The nanobody studied here covers a surface of a nuclease-related domain-containing protein from Methanobacterium, where exposed loops run beside strands and helices. The patch offers aromatic rings, polar and basic side chains, and backbone groups open to hydrogen bonding. Every structure and ranking below is a computed prediction, with no laboratory measurement behind it.

Target sequence: MYNDVNLPGKRGNIDHVVIGPTGIYVIETKNYSGSYRIKGNEWLYHKHGKYKKLKNNPGTQVRRNTVHLINFLNEKGISTKNTWITSLVAFICPDFKVLQTPQTYKVLLPQTVTDYILKGKKEANMNLLGRAALELEPNCVELTFVK

Starting nanobody: QVQLQESGGGLVQAGGSLRLSCAASERIDSFYSMGWFRQGPGKEREFAAAINLLGGSTYYADSVKGRFTISRDNDKNTVYLQMNSLKPDDTAVYYCAAGGKAIGGPPSEVSDYDYWGQGTQVTVSS

The predicted pose of the binder on its target:
């Protein structure tokens, strides 16, 4: 697992990138206070007795970060066509519910992320995964490789 | 409501080629994945191919690897299945699917997809 990934020419960080036998995972972690409802790709938050749409929600952030990772790998000559990339939001909130499952990423409790990754389908292209890991190493704070 | 329309099916000789198209009623990059499934006579619907609509990652059933290629054209809201070296065993109704949940890898099960087309018949004669 790669933590606090800083990609060249991009603002902000990717919280976590996991490269392993089941592919590449881009993970956004959020710990919000208050009340949230997730309706498809939209996030709603409670304010003054109403639920309002949250702009730039964690789902939008993780998808943008996934695009940045894809562009970075492709610029290094690593084709993403041979490696499945999954976008995850690891979310803690005292009061939240998923009213409708997001279509473009998965929302998980942080403690379930490892099992979710390990249950994924095996990737056949381990050489490409190794190349991706080598290109990411200089751009991160901490390395953990999930078997 | 998302609608998917397949086209390009038909009758082809063994060893021939066909290209299937699936046009979506909305932008395909709003989905996690789209894919193709097929149902042969007296069989269950089975996975053929999937594409991640972010980055273009692809995944194929073993029975079609090397012969089938899934691709997309975002400007036309269309996903394609190029089918080469067709065999009589490839005879089936081919279904386009969209929505594909983020499930920790390629969505290769019928239950992984929310939206379905009506299907297009492919018949491969010997």
């Amino acid at each position: 697992m790669y933590n606090d990934v800083n990609l060249p020419g991009k603002r902000g960080n990717i919280d976590h990138v996991v490269i392993g036998p089941t592919g590449i995972y881009v993970i956004e972690t959020k710990n919000y206070s208050g009340s949230y409802r997730i309706k498809g790709n939209e996030w709603l938050y409670h304010k003054h007795g109403k639920y309002k749409k949250l702009k730039n929600n964690p789902g939008t952030q993780v998808r943008r970060n996934t695009v940045h990772l894809i562009n970075f790998l492709n610029e290094k000559g690593i084709s993403t066509k041979n490696t499945w990339i999954t976008s995850l939001v690891a979310f803690i909130c005292p009061d939240f519910k998923v009213l409708q499952t997001p279509q473009t990423y998965k929302v998980l409790l942080p403690q379930t992320v490892t099992d979710y990754i390990l249950k994924g389908k095996k990737e056949a292209n381990m050489n490409l995964l190794g190349r991706a890991a080598l290109e990411l190493e200089p751009n991160c704070v901490e390395l953990t490789f999930v078997k | 409501q998302v609608q998917l329309q397949e086209s390009g099916g038909g009758l082809v000789q063994a060893g021939g080629s066909l290209r299937l198209s699936c046009a979506a009623s909305e932008r395909i990059d709003s989905f996690y994945s789209m894919g193709w499934f097929r149902q042969g006579p007296g069989k269950e619907r089975e996975f053929a191919a999937a594409i991640n609509l972010l980055g273009g990652s692809t995944y194929y059933a073993d029975s079609v690897k090397g012969r089938f290629t899934i691709s997309r054209d975002n400007d036309k809201n269309t996903v394609y299945l190029q089918m080469n070296s067709l065999k009589p065993d490839d005879t089936a109704v081919y279904y386009c699917a969209a929505g594909g949940k983020a499930i920790g890898g390629p969505p290769s099960e019928v239950s992984d997809y929310d939206y379905w087309g009506q299907g297009t018949q492919v018949t491969v004669s010997s």

Numbering is sequential along each chain and follows no antibody scheme. In the starting model, all three of the binder's CDR loops meet target W84. CDR2 also reaches target R63 and T66 in a helix, while CDR3 extends to target Y25, Y116 and K121. Each trial makes substitutions in the incumbent, the best nanobody so far, and is compared with it.

## Trial 1: G105→E/P106→I

In CDR3, the backbone of G105 hydrogen-bonds to target W84, and P106 rests against target W84 and K121.

The variant ranks worse and has no reliable pose. Glycine permits unusual backbone angles and proline restricts them, so replacing both may disturb the loop's shape.

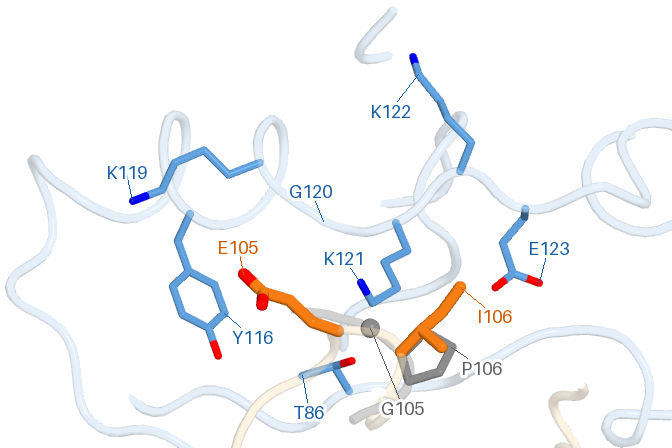
G105→E/P106→I overlaid on the earlier pose near target T86, Y116 and K121, with old side chains gray, new ones orange and target residues blue. These views use one predicted model apiece and draw its polar contacts as dashes; the discussion ignores those that don't recur across predictions.

## Trial 2: G55→R/G100→S/K101→R

G55 in CDR2 grazes target I70. In CDR3, G100 grazes target Q103, and K101 has no lasting contact.

This combination ranks worse, and its placement is uncertain. Lysine to arginine preserves charge, so the lost glycines are plausible suspects, though neither is tested alone.

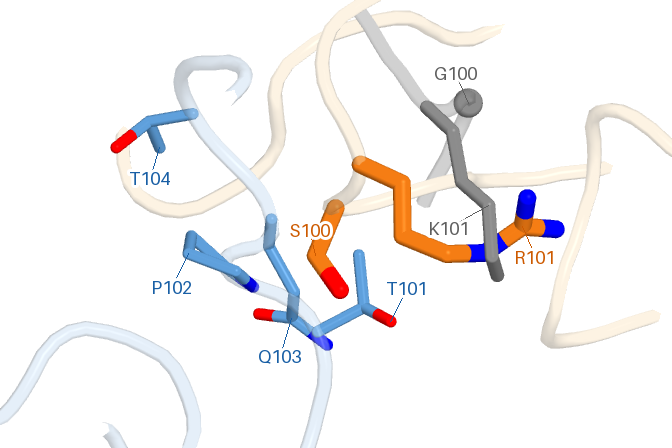
G100→S/K101→R overlaid on the earlier pose near target P102, Q103 and T104.

## Trial 3: L54→Y/G55→F/I103→M

L54 in CDR2 lies against target R63 and T66, while G55 skims target I70. The backbone of CDR3's I103 hydrogen-bonds to target Y116.

The result ranks worse, with no dependable binding geometry. Two adjacent aromatic rings may be too bulky beside the target helix.

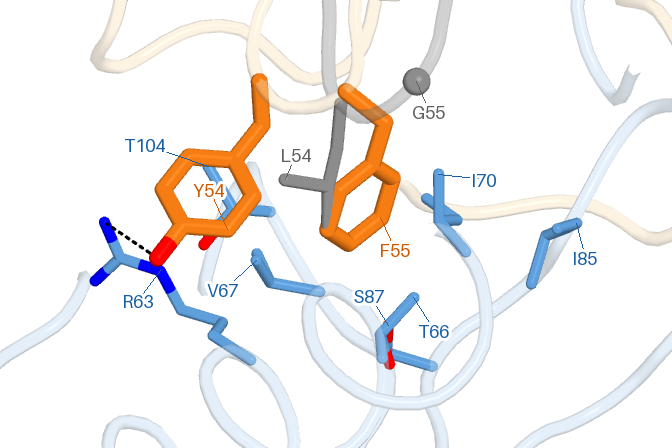
L54→Y/G55→F with target R63, T66, V67 and I70.

## Trial 4: G105→D/E109→Y

Both sites are in CDR3. G105 makes its backbone hydrogen bond to target W84, whereas E109 has no steady partner.

The pair ranks worse and cannot be placed with confidence. Aspartate may crowd the space glycine leaves, and tyrosine removes a negative charge from a loop facing target K121.

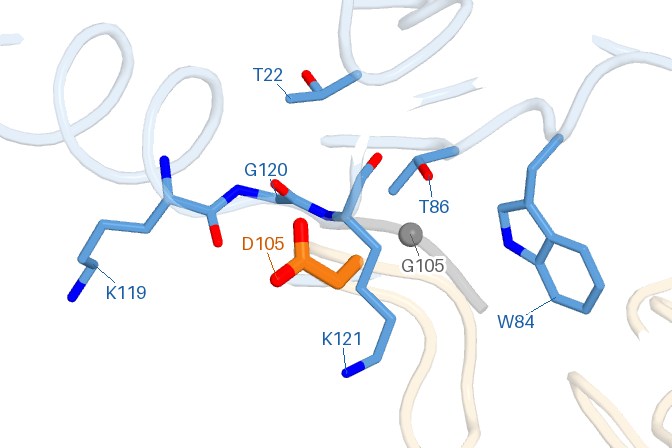
G105→D overlaid on the earlier pose near target W84, T86 and K121.

## Trial 5: G55→F/A102→W

G55 only brushes target I70. In CDR3, A102 sits against target Y105 and hydrogen-bonds through its backbone to target Y116.

Again the variant ranks worse, without a trustworthy pose. Both substitutions put large rings where there was little or no side chain, and either could overfill its site.

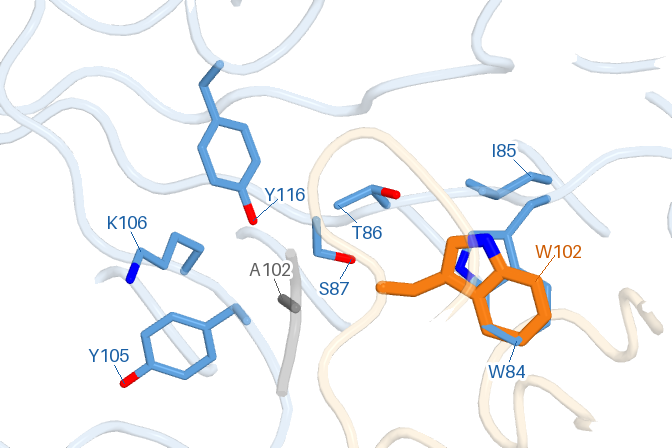
A102→W overlaid on the earlier pose near target Y105, K106 and Y116.

## Trial 6: I103→V/G105→I

These CDR3 residues hydrogen-bond through their backbones, I103 to target Y116 and G105 to target W84.

The incumbent stays, as this pair ranks worse and yields no clear pose. Valine merely trims a carbon, while isoleucine at 105 adds bulk and limits backbone freedom, making it the likelier problem.

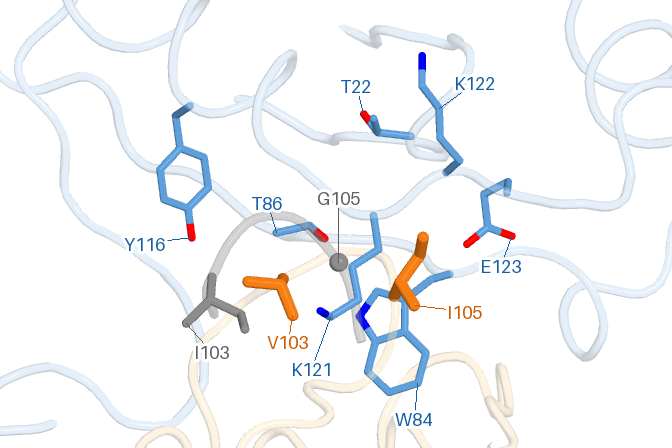
I103→V/G105→I overlaid on the earlier pose near target W84, Y116 and K121.

## Trial 7: F31→W/A50→G/G104→Q

F31 in CDR1 lightly touches target Q103 and T104. A50 in CDR2 meets target W84, and the backbone of CDR3's G104 hydrogen-bonds to target Y25.

The design ranks worse, and its position on the target is unresolved. Losing alanine's methyl or crowding CDR3 could each contribute, but with three loops changed the cause stays open.

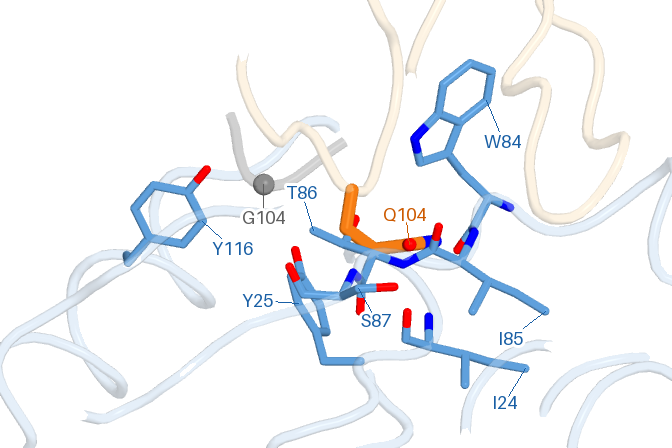
G104→Q overlaid on the earlier pose near target Y25, W84 and Y116.

## Trial 8: K101→G/G105→S/Y115→W

Within CDR3, K101 has no regular contact, G105 bonds through its backbone to target W84, and Y115 hydrogen-bonds to target Q103.

This set also ranks worse, with no convincing pose. Even serine may be too large at 105, although loosening the loop at 101 or losing the tyrosine hydroxyl could matter too.

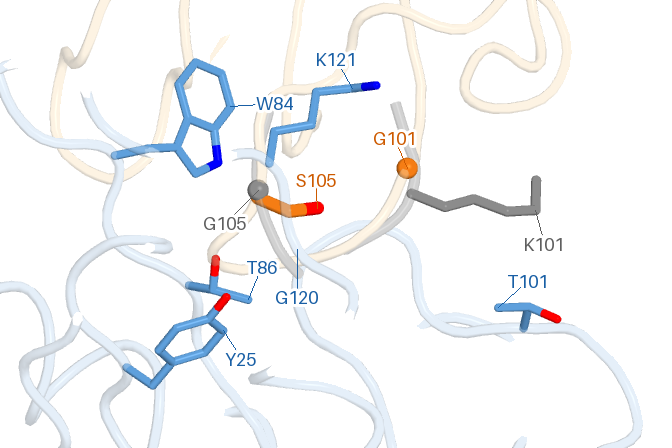
K101→G/G105→S overlaid on the earlier pose near target W84, T86 and K121.

## Trial 9: A102→I/E109→D

In CDR3, A102 contacts target Y105 and makes a backbone hydrogen bond to target Y116. E109 lacks a consistent partner.

The variant ranks far better and becomes the incumbent. I102 keeps both contacts and adds packing against target T104, while D109 forms a salt bridge with target K121. A medium-sized branched side chain seems to fill space that alanine leaves empty, and the shorter acid may hold its charge in a better position. The two share the credit.

Elsewhere, binder T58 gains backbone hydrogen bonds with target T80 and N82, and binder Y59 meets target N82. Binder S57 loses its bonds to target T80 and T83, and binder Y32 its backbone bond with target Q103.

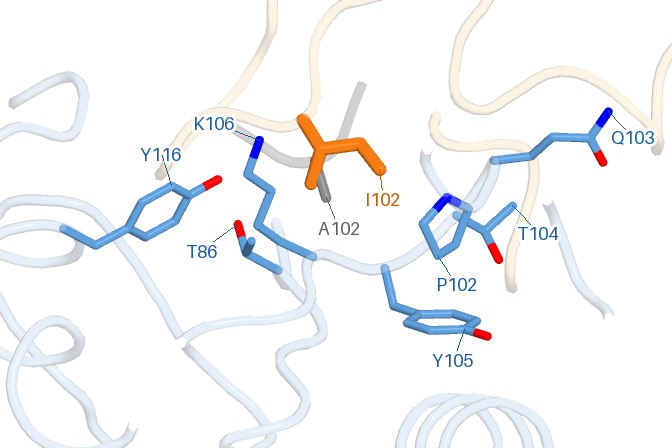
A102→I with target T104, Y105, K106 and Y116.

## Trial 10: Y32→R/L54→N

Y32 in CDR1 hydrogen-bonds to target W84 and leans on target W84 and T104. L54 now lies along target R63, T66 and V67.

Against the new incumbent, this ranks far worse and has no credible pose. An aromatic and an aliphatic residue both become strongly polar, probably at the expense of packing.

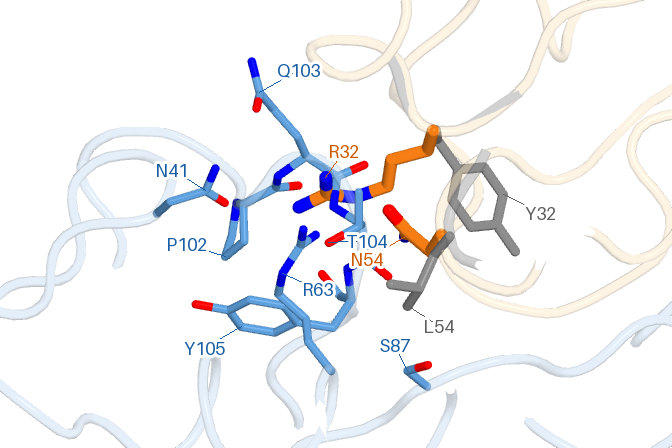
Y32→R/L54→N overlaid on the earlier pose near target R63, Q103 and T104.

## Trial 11: S30→N/G105→S/P106→E

S30 in CDR1 grazes target Q103. The G105 backbone hydrogen-bonds to target W84 and T86, and P106 rests on target W84.

The outcome is a far worse ranking and an uncertain placement. Every variant lacking G105 has fallen behind, which suggests a need for glycine, though other substitutions always accompany its loss.

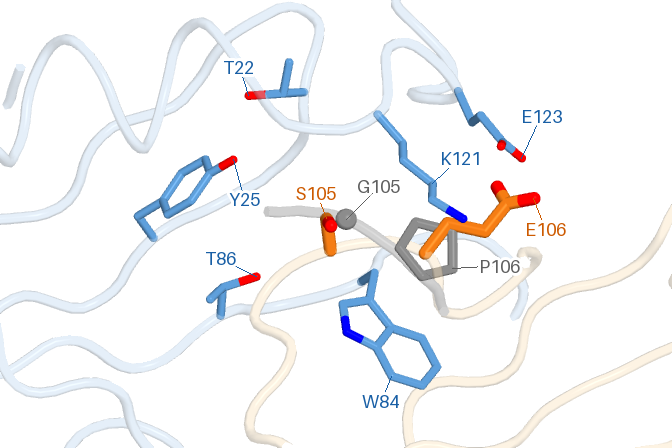
G105→S/P106→E overlaid on the earlier pose near target W84, T86 and K121.

## Trial 12: S30→A/Y59→R

S30 makes only marginal contact with target Q103, while Y59 in CDR2 lies against target N82 and W84.

This variant ranks far worse, with no reliable pose. Arginine removes an aromatic contact and may be repelled by the nearby target K81 and K121, a likelier cause than the small change at 30.

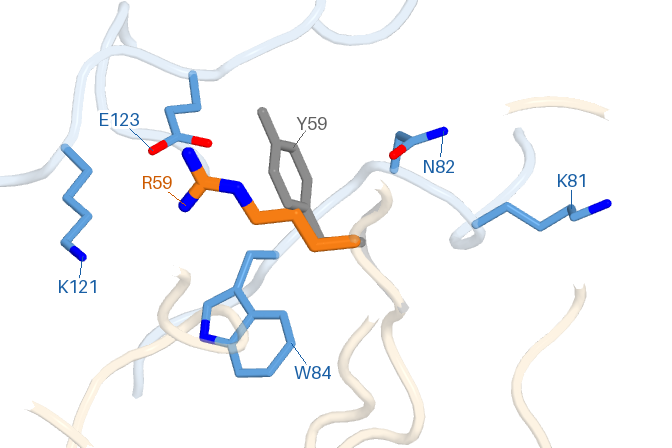
Y59→R overlaid on the earlier pose near target K81, N82, W84 and K121.

## Trial 13: S30→P/Y32→W/I102→V

S30 skims target Q103. Y32 hydrogen-bonds to target W84 and packs against target W84 and T104. I102 contacts target T104 and Y105, with a backbone bond to target Y116.

The design ranks better and takes over as incumbent, in a shifted pose. P30 has no steady contact, and W32 only brushes target Q103 and T104. V102 keeps isoleucine's contacts and adds target K106.

Binder D29 now forms a salt bridge with target R63, and binder F31 settles against target R63 and T66. In exchange, binder A50 leaves target W84, binder L54 leaves target R63, and binder N52 loses a hydrogen bond to the backbone of target I85. Proline and tryptophan may reshape CDR1 so that their neighbors reach the helix, but no substitution is isolated.

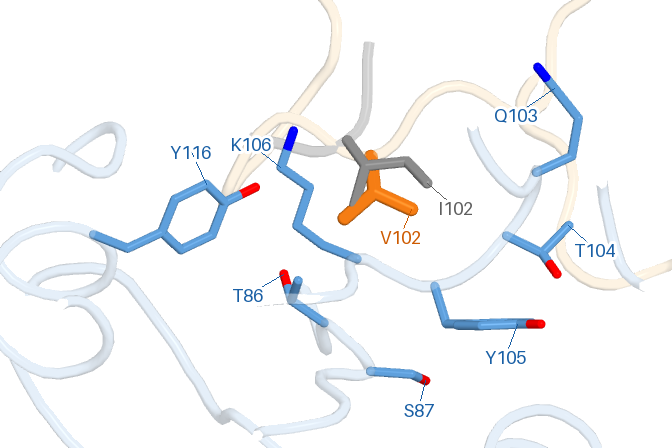
I102→V with target T104, Y105, K106 and Y116.

## Trial 14: W32→Y/G55→R/G100→S

W32 lightly touches target Q103 and T104. Both glycines now hydrogen-bond through their backbones, G55 to target T80 and G100 to target Q103 and T104.

The combination ranks far worse and cannot be confidently positioned. Side chains at 55 and 100 may obstruct these close approaches, as they may in trial 2, or the shifted pose may depend on W32.

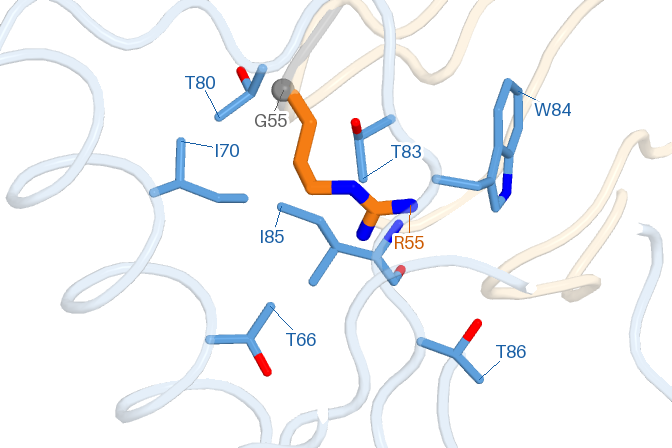
G55→R overlaid on the earlier pose near target I70, T80 and T83.

## Trial 15: S33→N/L54→V/G100→P

S33 in CDR1 contacts target W84, L54 packs against target V67 and I70, and G100 makes backbone bonds to target Q103 and T104.

The variant ranks worse. N33 still meets target W84, but the shorter V54 hardly reaches target V67 and I70. P100, which has no backbone NH to donate, rests against target Q103 without glycine's hydrogen bonds. Binder G104 also loses a backbone bond to target Y116. Thinner packing and lost bonds plausibly explain the decline.

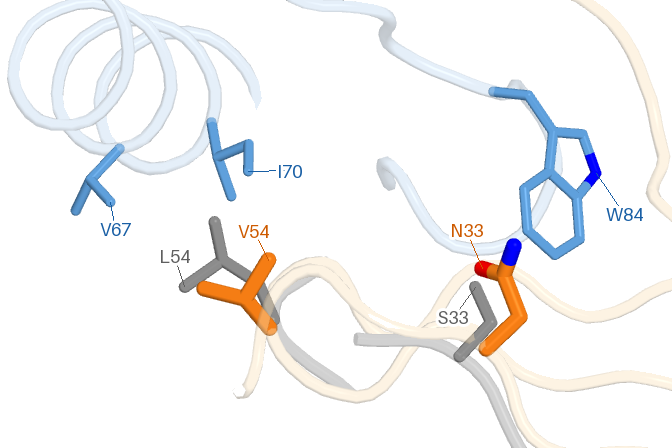
S33→N/L54→V with target V67, I70 and W84.

## Trial 16: F31→A/G104→F/D114→Y

F31 packs against target R63, T66, V67 and T104. In CDR3, the G104 backbone hydrogen-bonds to target Y116 and K121, and D114 grazes target Q103.

This design ranks far worse, with no dependable pose. Alanine strips away a well-connected ring, while phenylalanine at 104 adds one where the backbone approaches closely. Either could be responsible.

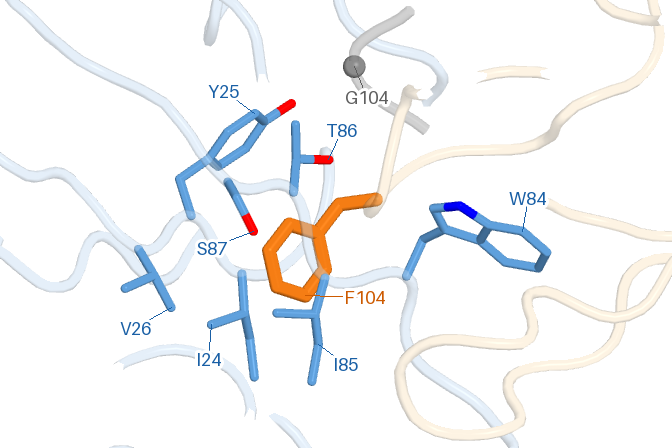
G104→F overlaid on the earlier pose near target Y25, W84 and T86.

## The resulting nanobody

The best design overall comes from trial 13 and carries S30→P/Y32→W/A102→V/E109→D relative to the start. It ranks far better than the starting nanobody, and its interface is predicted with confidence.

Final sequence: QVQLQESGGGLVQAGGSLRLSCAASERIDPFWSMGWFRQGPGKEREFAAAINLLGGSTYYADSVKGRFTISRDNDKNTVYLQMNSLKPDDTAVYYCAAGGKVIGGPPSDVSDYDYWGQGTQVTVSS

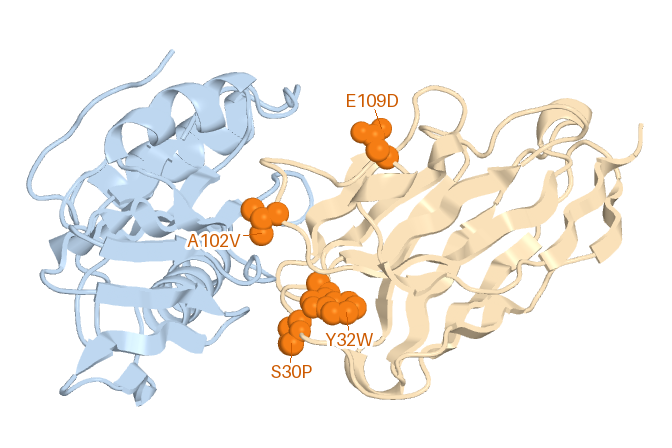
The whole final complex, with the target pale blue, the binder pale orange and side chains that differ from the start as orange spheres.

## What this target wants

The predictions favor surrounding target W84 with compact residues, here binder S33, N52, S57, P106 and P107. Along the target helix, they favor an acid at binder 29 for target R63, an aromatic ring at 31, and leucine's reach at 54 toward target V67 and I70. Binder 102 suits valine or isoleucine against target T104 and Y105. Binder S108 hydrogen-bonds to target K121, and the nearby aspartate at 109 is retained, although its salt bridge is not among the final contacts.

Backbone hydrogen bonds carry much of the remaining interface, linking binder 55, 57 and 58 to the target's T80–T83 loop, and binder 100, 101, 102 and 104 to target Q103, T104, Y116 and K121. The models accordingly favor keeping glycine at binder 55, 100, 104 and 105. They disfavor tryptophan at 102, arginine at 32 or 59, and replacing P106 or shrinking F31 or L54. Because every trial combines substitutions, each preference remains an inference about predicted binding.